The starting design is a nanobody that rests its CDR2 and CDR3 loops against a cyanobacterial protein, the cytotoxic translational repressor of a toxin-antitoxin stability system. Both the structures and the binding outcomes described here are computer predictions, not measurements.

Target: MTVAHSSTLSSTQYQLLYHRSFLQDLQKLQKKEKSSYETIYRFVFTEFLSLKRLEDLPKLHRLGPEPMFYHFTIGEYLIAIAVMGQIVKFLRILPKPEI

Starting nanobody: QVQLVESGGGSVQAGGSLRLSCAASGNIDSIGVMGWFRQAPGKEREGVAALLTVVNITYYADSVKGRFTVSLDNAKNTVYLQMNSLKPEDTALYYCAASREFRSNGIDDSSRYDYWGQGTQVTVSA

Modelled complex:
Amino acid sequence: MTVAHSSTLSSTQYQLLYHRSFLQDLQKLQKKEKSSYETIYRFVFTEFLSLKRLEDLPKLHRLGPEPMFYHFTIGEYLIAIAVMGQIVKFLRILPKPEI
Amino acid sequence: QVQLVESGGGSVQAGGSLRLSCAASGNIDSIGVMGWFRQAPGKEREGVAALLTVVNITYYADSVKGRFTVSLDNAKNTVYLQMNSLKPEDTALYYCAASREFRSNGIDDSSRYDYWGQGTQVTVSA
Repeated sequence: MTVAHSSTLSSTQYQLLYHRSFLQDLQKLQKKEKSSYETIYRFVFTEFLSLKRLEDLPKLHRLGPEPMFYHFTIGEYLIAIAVMGQIVKFLRILPKPEI
Repeated sequence: QVQLVESGGGSVQAGGSLRLSCAASGNIDSIGVMGWFRQAPGKEREGVAALLTVVNITYYADSVKGRFTVSLDNAKNTVYLQMNSLKPEDTALYYCAASREFRSNGIDDSSRYDYWGQGTQVTVSA
């Protein structure tokens, strides 16, 4: 179980928000692909807290023409986010396109 | 709008247990975080426990970790706080609160909560 509120949440330089759809995507992964779920869960709720620069996100790319929307890659999934100053909002978990 | 109604407070001796309930009604799909706060006489309100909805990730203050459990019953739109191994220091007015933000940080920051219940008294005798 997670630690109840803590100064670790206030030690990250980003305020993390989640769209309801992101949490629903994650819940679906828990049922369908537990390994991917565990990797994304750990990254989003634990490892992201230590992130010093967004540029360090794996394969970070702008999503479309809007300057605030990006995606990055964890395993076989793209994680879509919105970045507004020090706020990062997680939007969706999407499968990587096949080439 | 969301309405929150607490119940389940009371008096117990140290070592005892209580379960608080917080029934939510109104626009409940908009609730991202459900939390419990408490305020003892002469002290500032402090965060106790919280739950990020949808994925049901829970958070606890260090002073209650291992003794208190927060949970959500989606069918009843009710969040619970199970309080075990109660201590006199747990004596306080307990409030249920809800935030429209889906977040995992600032969980203990009462200014980030949009809706509040009336409070329910918990008294723990030595």

Residues are numbered sequentially along each chain, not by an antibody scheme. In CDR2, Leu52, Val54, Val55 and Ile57 cover a largely hydrophobic patch that includes the target's Tyr18, Leu23, Tyr41 and Phe45. CDR3 follows a target strand, where the binder's Phe102 forms a backbone-to-backbone hydrogen bond with Tyr18 and lays its ring against Tyr18, Arg20 and Leu23.

What does Y59S do in CDR2? It gives a predicted gain and becomes the current lead. The tyrosine only grazes the target's Val3, and the serine has no lasting contact. The binder's Leu52 also leaves the target's Phe45, and Ser104 stops packing against the target's Tyr18, so the contacts do not explain the gain.

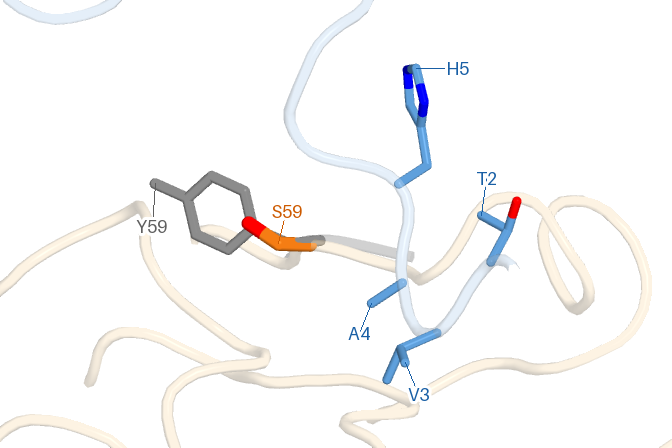
Y59S near target residues Val3 and His5, with the old side chain gray, the new one orange and the target's residues blue. In every panel, a dashed line is a polar contact in that particular model; only those that persist from model to model count as bonds in the text.

How does T53Y + V54Y + S104W + R112Y compare? It scores far below the current lead, with no reliable pose. In the lead, the binder's Val54 nestles among the target's Arg20, Leu23 and Gln24, and Ser104 hydrogen-bonds to the target's Tyr18. Large rings may overcrowd these sites, though no single mutation can be blamed.

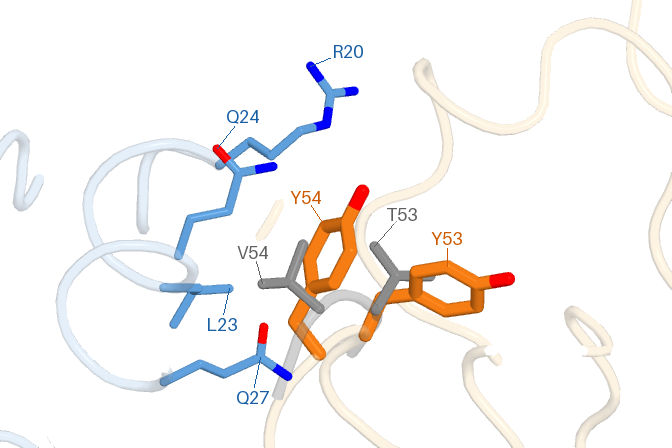
V54Y and T53Y beside target residues Arg20, Leu23, Gln24 and Gln27.

What follows from L52M + I57V + F102I + R103S? Predicted affinity decreases sharply. The binder's Ile102 keeps the backbone bond to the target's Tyr18 but misses Arg20, and Ser103 only brushes the Leu17 that arginine lay against. As the pose shifts, the target's Arg20 also loses its salt bridge with binder Asp29 and its packing with Val54, a plausible combined cost.

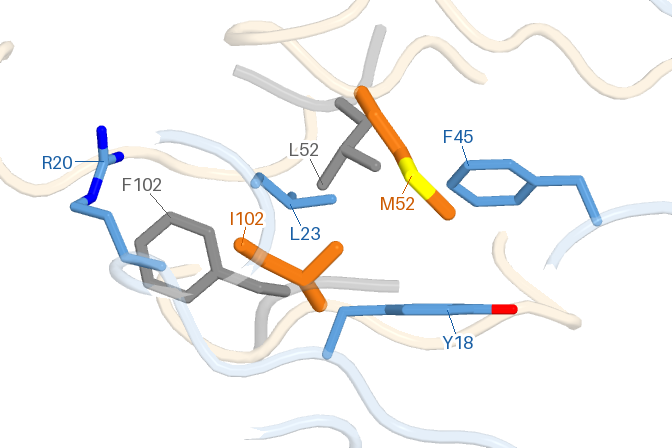
F102I and L52M with target residues Tyr18, Arg20, Leu23 and Phe45.

Where does T53V + E101Q + S104T + D108P rank? It ranks much lower, and its placement is too uncertain to read contacts from. The binder's Glu101 normally lies against the target's Leu17, with Ser104 beside Tyr18 and Phe45. A branched threonine might fit poorly there, or proline might distort CDR3.

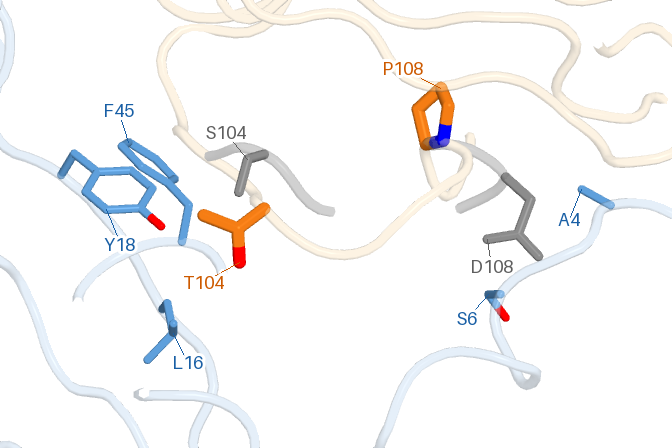
S104T and D108P laid onto the earlier design's pose, near target residues Leu16, Tyr18 and Phe45.

How does T53S + I57L + D108I + R112Y fare? It comes out behind in the prediction. The binder's Ile57 spans the target's Tyr41 and Phe45, whereas leucine reaches only Phe45. The pose moves, and binder Asp29 trades its salt bridge with the target's Arg20 for a backbone hydrogen bond. The other three positions have little contact before or after, so thinner coverage of the aromatic pair may contribute.

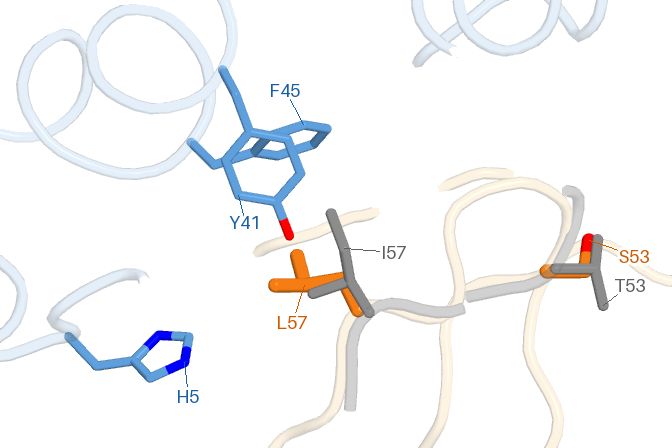
I57L and T53S with target residues His5, Tyr41 and Phe45.

What happens with V54F + I57Y + F102W + S104N? The result is a large predicted loss, without a trustworthy pose. All four of these binder positions touch the target in the current lead, and all four side chains grow. Together they may exceed the room around the target's Tyr18, Leu23 and Phe45.

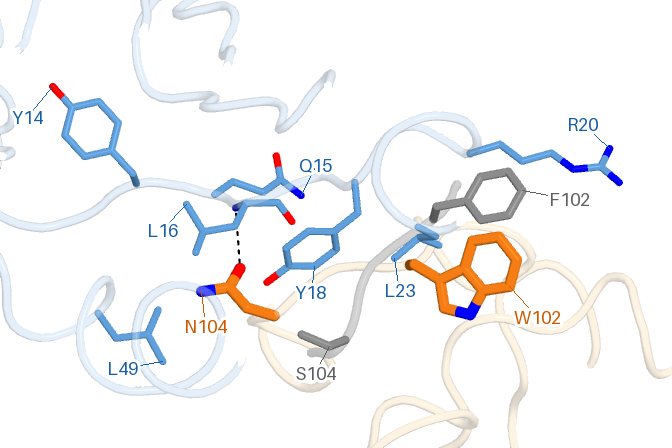
F102W and S104N near target residues Leu16, Tyr18, Arg20 and Leu23.

What is the effect of L52I + F102Y + S104Y + D108Y? The variant scores far below the current lead and finds no dependable placement. The binder's Leu52, Phe102 and Ser104 all meet the target's Tyr18 in the lead. Replacing the small serine with a ring could disrupt that cluster, although the effect is not isolated.

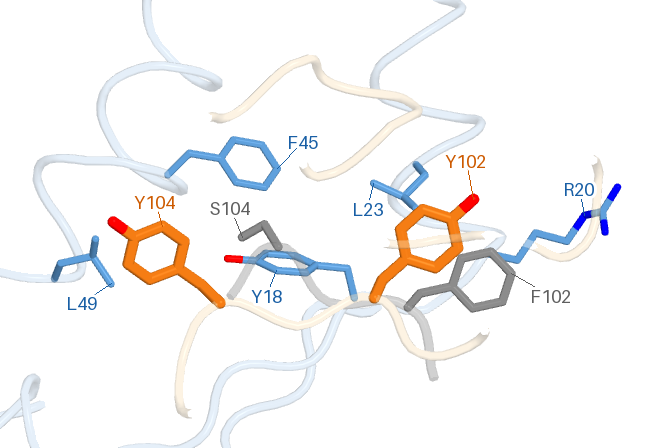
F102Y and S104Y with target residues Tyr18, Arg20, Leu23 and Phe45.

What does L52I + V54L + I57P + I107L bring? Predicted affinity increases, and all four mutations enter the current lead. In a shifted pose, the binder's Ile52 keeps the target's Tyr18 but leaves Leu23, while Leu54 holds Arg20, Leu23 and the backbone bond to Gln27. Pro57 still covers both target rings, Tyr41 and Phe45, and Leu107 makes no lasting contact.

Elsewhere, binder Val55 reaches the target's Leu26, and Ser104 swaps its hydrogen bond to Tyr18 for packing there and a backbone bond with Leu16. The better seating seems to outweigh losing the binder's Asp29 salt bridge and Glu101 packing, though the credit is shared.

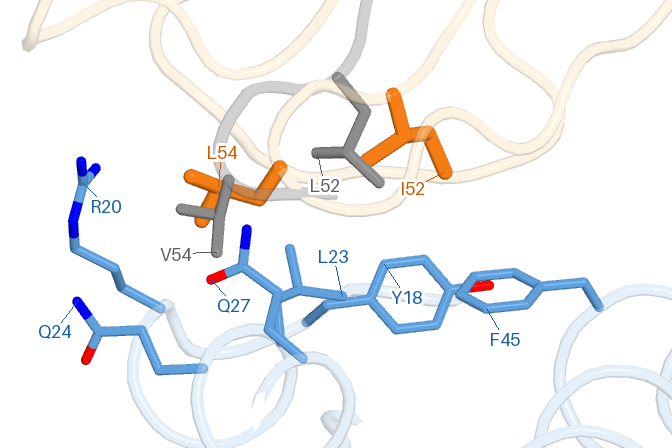
V54L and L52I among target residues Tyr18, Arg20, Leu23 and Gln27.

How does I52T + F102I + L107F + D108E turn out? It falls far behind in the prediction. The binder's Thr52 loses the target's Tyr18, Ile102 no longer reaches Leu23, and Pro57 slips off Tyr41. Positions 107 and 108 stay out of steady contact. New hydrogen bonds from binder Ser104 and Asn105 apparently cannot replace the lost hydrophobic packing.

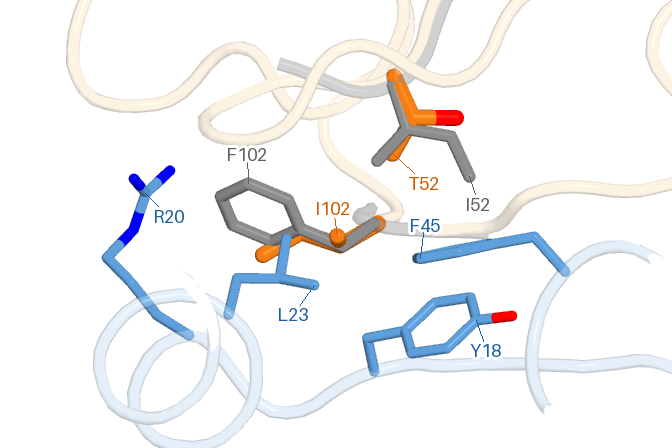
F102I and I52T beside target residues Tyr18, Arg20, Leu23 and Phe45.

What does N105I do in CDR3? The prediction is essentially unchanged, so the current lead stays. The asparagine only skims the target's Thr12 and Tyr14, and isoleucine finds no lasting partner. Although binder Ser104 loses its packing on the target's Tyr18, the side chain at 105 seems to matter little.

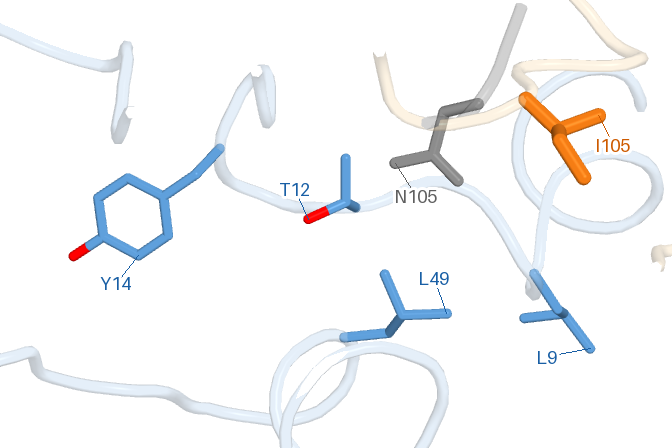
N105I near target residues Leu9, Thr12, Tyr14 and Leu49.

How does I52F in CDR2 compare? It brings a large predicted loss. Isoleucine touches the target's Tyr18, and phenylalanine adds Leu23 and Phe45. Other new contacts appear too, but the binder's Leu54 loses its backbone hydrogen bond to the target's Gln27. The ring may wedge CDR2 out of position, a reminder that more contacts need not mean a better fit.

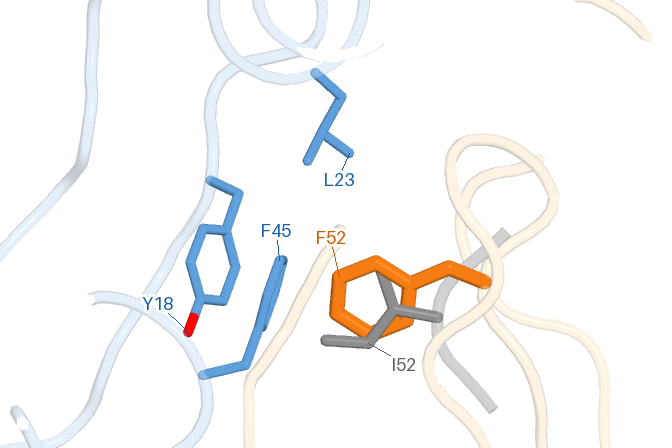
I52F against target residues Tyr18, Leu23 and Phe45.

Where does T53P + P57I + G106N + L107N land? It ranks far lower, with no credible pose. Of these binder positions, only Pro57 packs firmly, on the target's Tyr41 and Phe45, and isoleucine did the same in earlier leads. Adding a proline at 53 or removing the flexible Gly106 may instead upset the loop shapes.

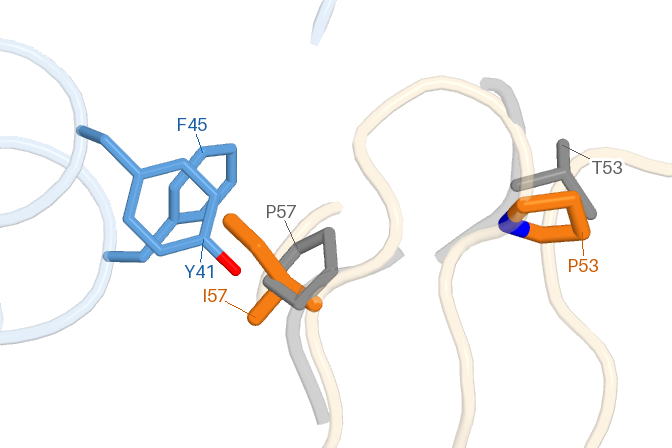
P57I and T53P laid onto the earlier design's pose, near target residues Tyr41 and Phe45.

What comes of D29Y + V55A + F102L + L107I? Predicted affinity decreases steeply, and the pose is unresolved. In the current lead, binder Val55 touches the target's Leu23, Leu26 and Tyr41, while Asp29 and Phe102 both meet Arg20. Trimming the valine and removing the ring at 102 could leave the hydrophobic patch underfilled.

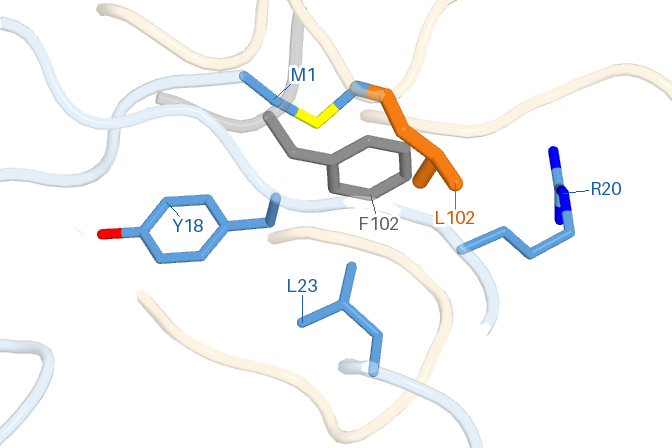
F102L with target residues Tyr18, Arg20 and Leu23.

How does V33T + S59Y + S104A + S110P perform? It scores above the current lead and replaces it. Unlike the serine, binder Tyr59 packs on the target's Phe45 and hydrogen-bonds to its backbone. Ala104 keeps the backbone bond with the target's Leu16 and the packing on Leu16 and Tyr18, neither of which needs a hydroxyl. Thr33 and Pro110 make no lasting contact, while Glu101 regains the target's Leu17.

Removing Tyr59 helped in the first trial, when it hardly touched the target. Its value probably depends on the surrounding pose, and it is not tested alone here.

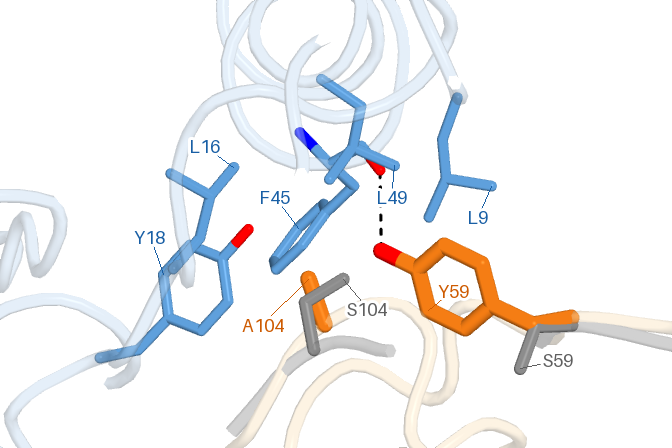
S104A and S59Y with target residues Leu16, Tyr18, Phe45 and Leu49.

What does I52M + N56G + P57V + F102Y yield? It comes out far behind in the prediction. The binder's Met52 adds the target's Leu23, Val57 keeps both target rings, and Tyr102 gains a hydrogen bond to Arg20. However, Gly56 loses a faint touch on the target's Tyr41, Val55 leaves Leu26 and Tyr41, and Tyr59 loses its bond to Phase45's backbone. CDR2 appears less well seated.

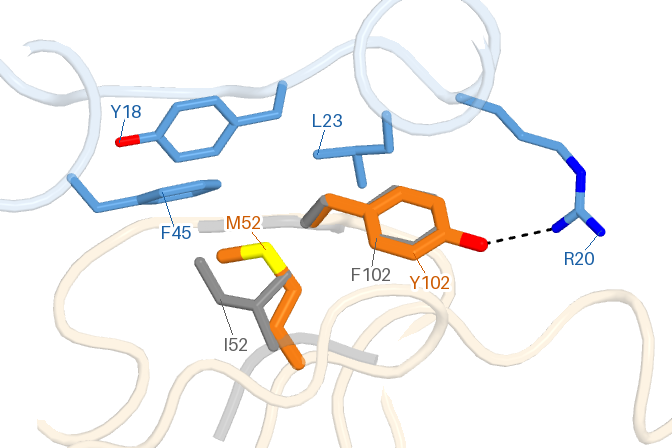
F102Y and I52M beside target residues Tyr18, Arg20, Leu23 and Phe45.

And what of I52M + P57V + F102Y + G106P? This too is a large predicted loss. The binder's Met52 and Val57 keep their predecessors' partners, Tyr102 again bonds to the target's Arg20, and Pro106 has no steady contact. Binder Asn56 and Thr58 engage the target's N-terminus, but Val55 leaves Leu26 and Tyr59 lets go of Phe45. The similar result suggests a problem among the three mutations shared with the preceding trial.

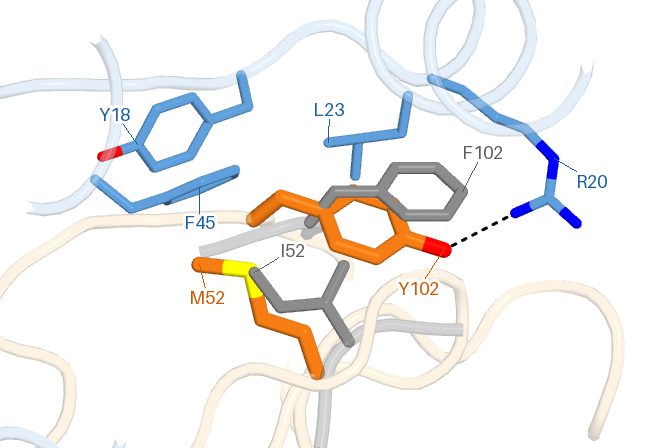
F102Y and I52M with target residues Tyr18, Arg20, Leu23 and Phe45.

How does N56F + E101D + F102Q + A104G rank? It ranks much lower and has no convincing pose. In the current lead, the binder's Glu101, Phe102 and Ala104 line the target strand from Leu16 to Tyr18. A shorter acid, a polar replacement for the ring and a flexible glycine could all loosen that fit.

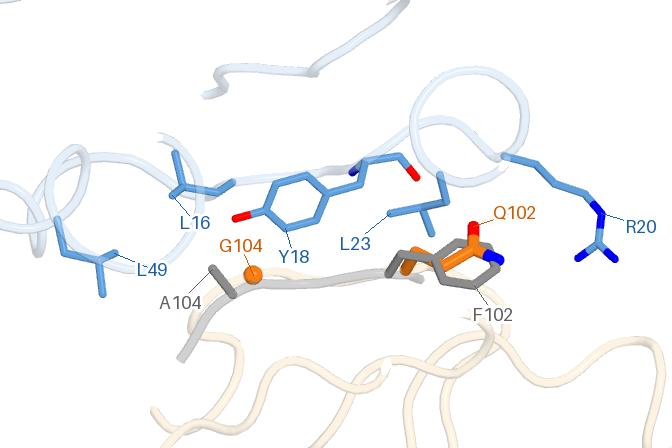
F102Q and A104G near target residues Leu16, Tyr18, Arg20 and Leu23.

The best design overall comes from the fourteenth trial and ranks far above the start, with a confidently predicted interface. It carries V33T + L52I + V54L + I57P + S104A + I107L + S110P, with the original Tyr59 restored.

Final nanobody: QVQLVESGGGSVQAGGSLRLSCAASGNIDSIGTMGWFRQAPGKEREGVAALITLVNPTYYADSVKGRFTVSLDNAKNTVYLQMNSLKPEDTALYYCAASREFRANGLDDPSRYDYWGQGTQVTVSA

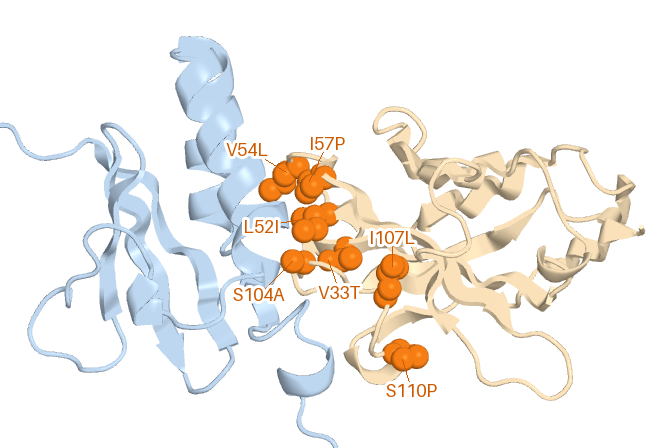
The whole final complex, with the target pale blue, the binder pale orange and side chains that differ from the start as orange spheres.

The predictions favor a binder whose CDR2 covers the target's Tyr18, Leu23, Leu26, Tyr41 and Phase45 with modest aliphatic side chains: Ile52, Leu54, Val55 and Pro57. They also favor keeping the backbone bond from binder position 54 to the target's Gln27 and, in this pose, Tyr59 against the target's Phe45. In CDR3, the preferred arrangement is Phe102 and a small alanine or serine at 104, backbone-bonded to the target's Tyr18 and Leu16 respectively, with Glu101 and Arg103 lying against its Leu17.

The clearest thing to avoid is phenylalanine at binder position 52, which produces a large predicted loss on its own. Every variant that replaces Phe102, enlarges position 104 or puts an aromatic ring at 54 also ranks far lower, though always alongside other mutations. Extra contacts are not favored when they come at the expense of the way these two loops sit.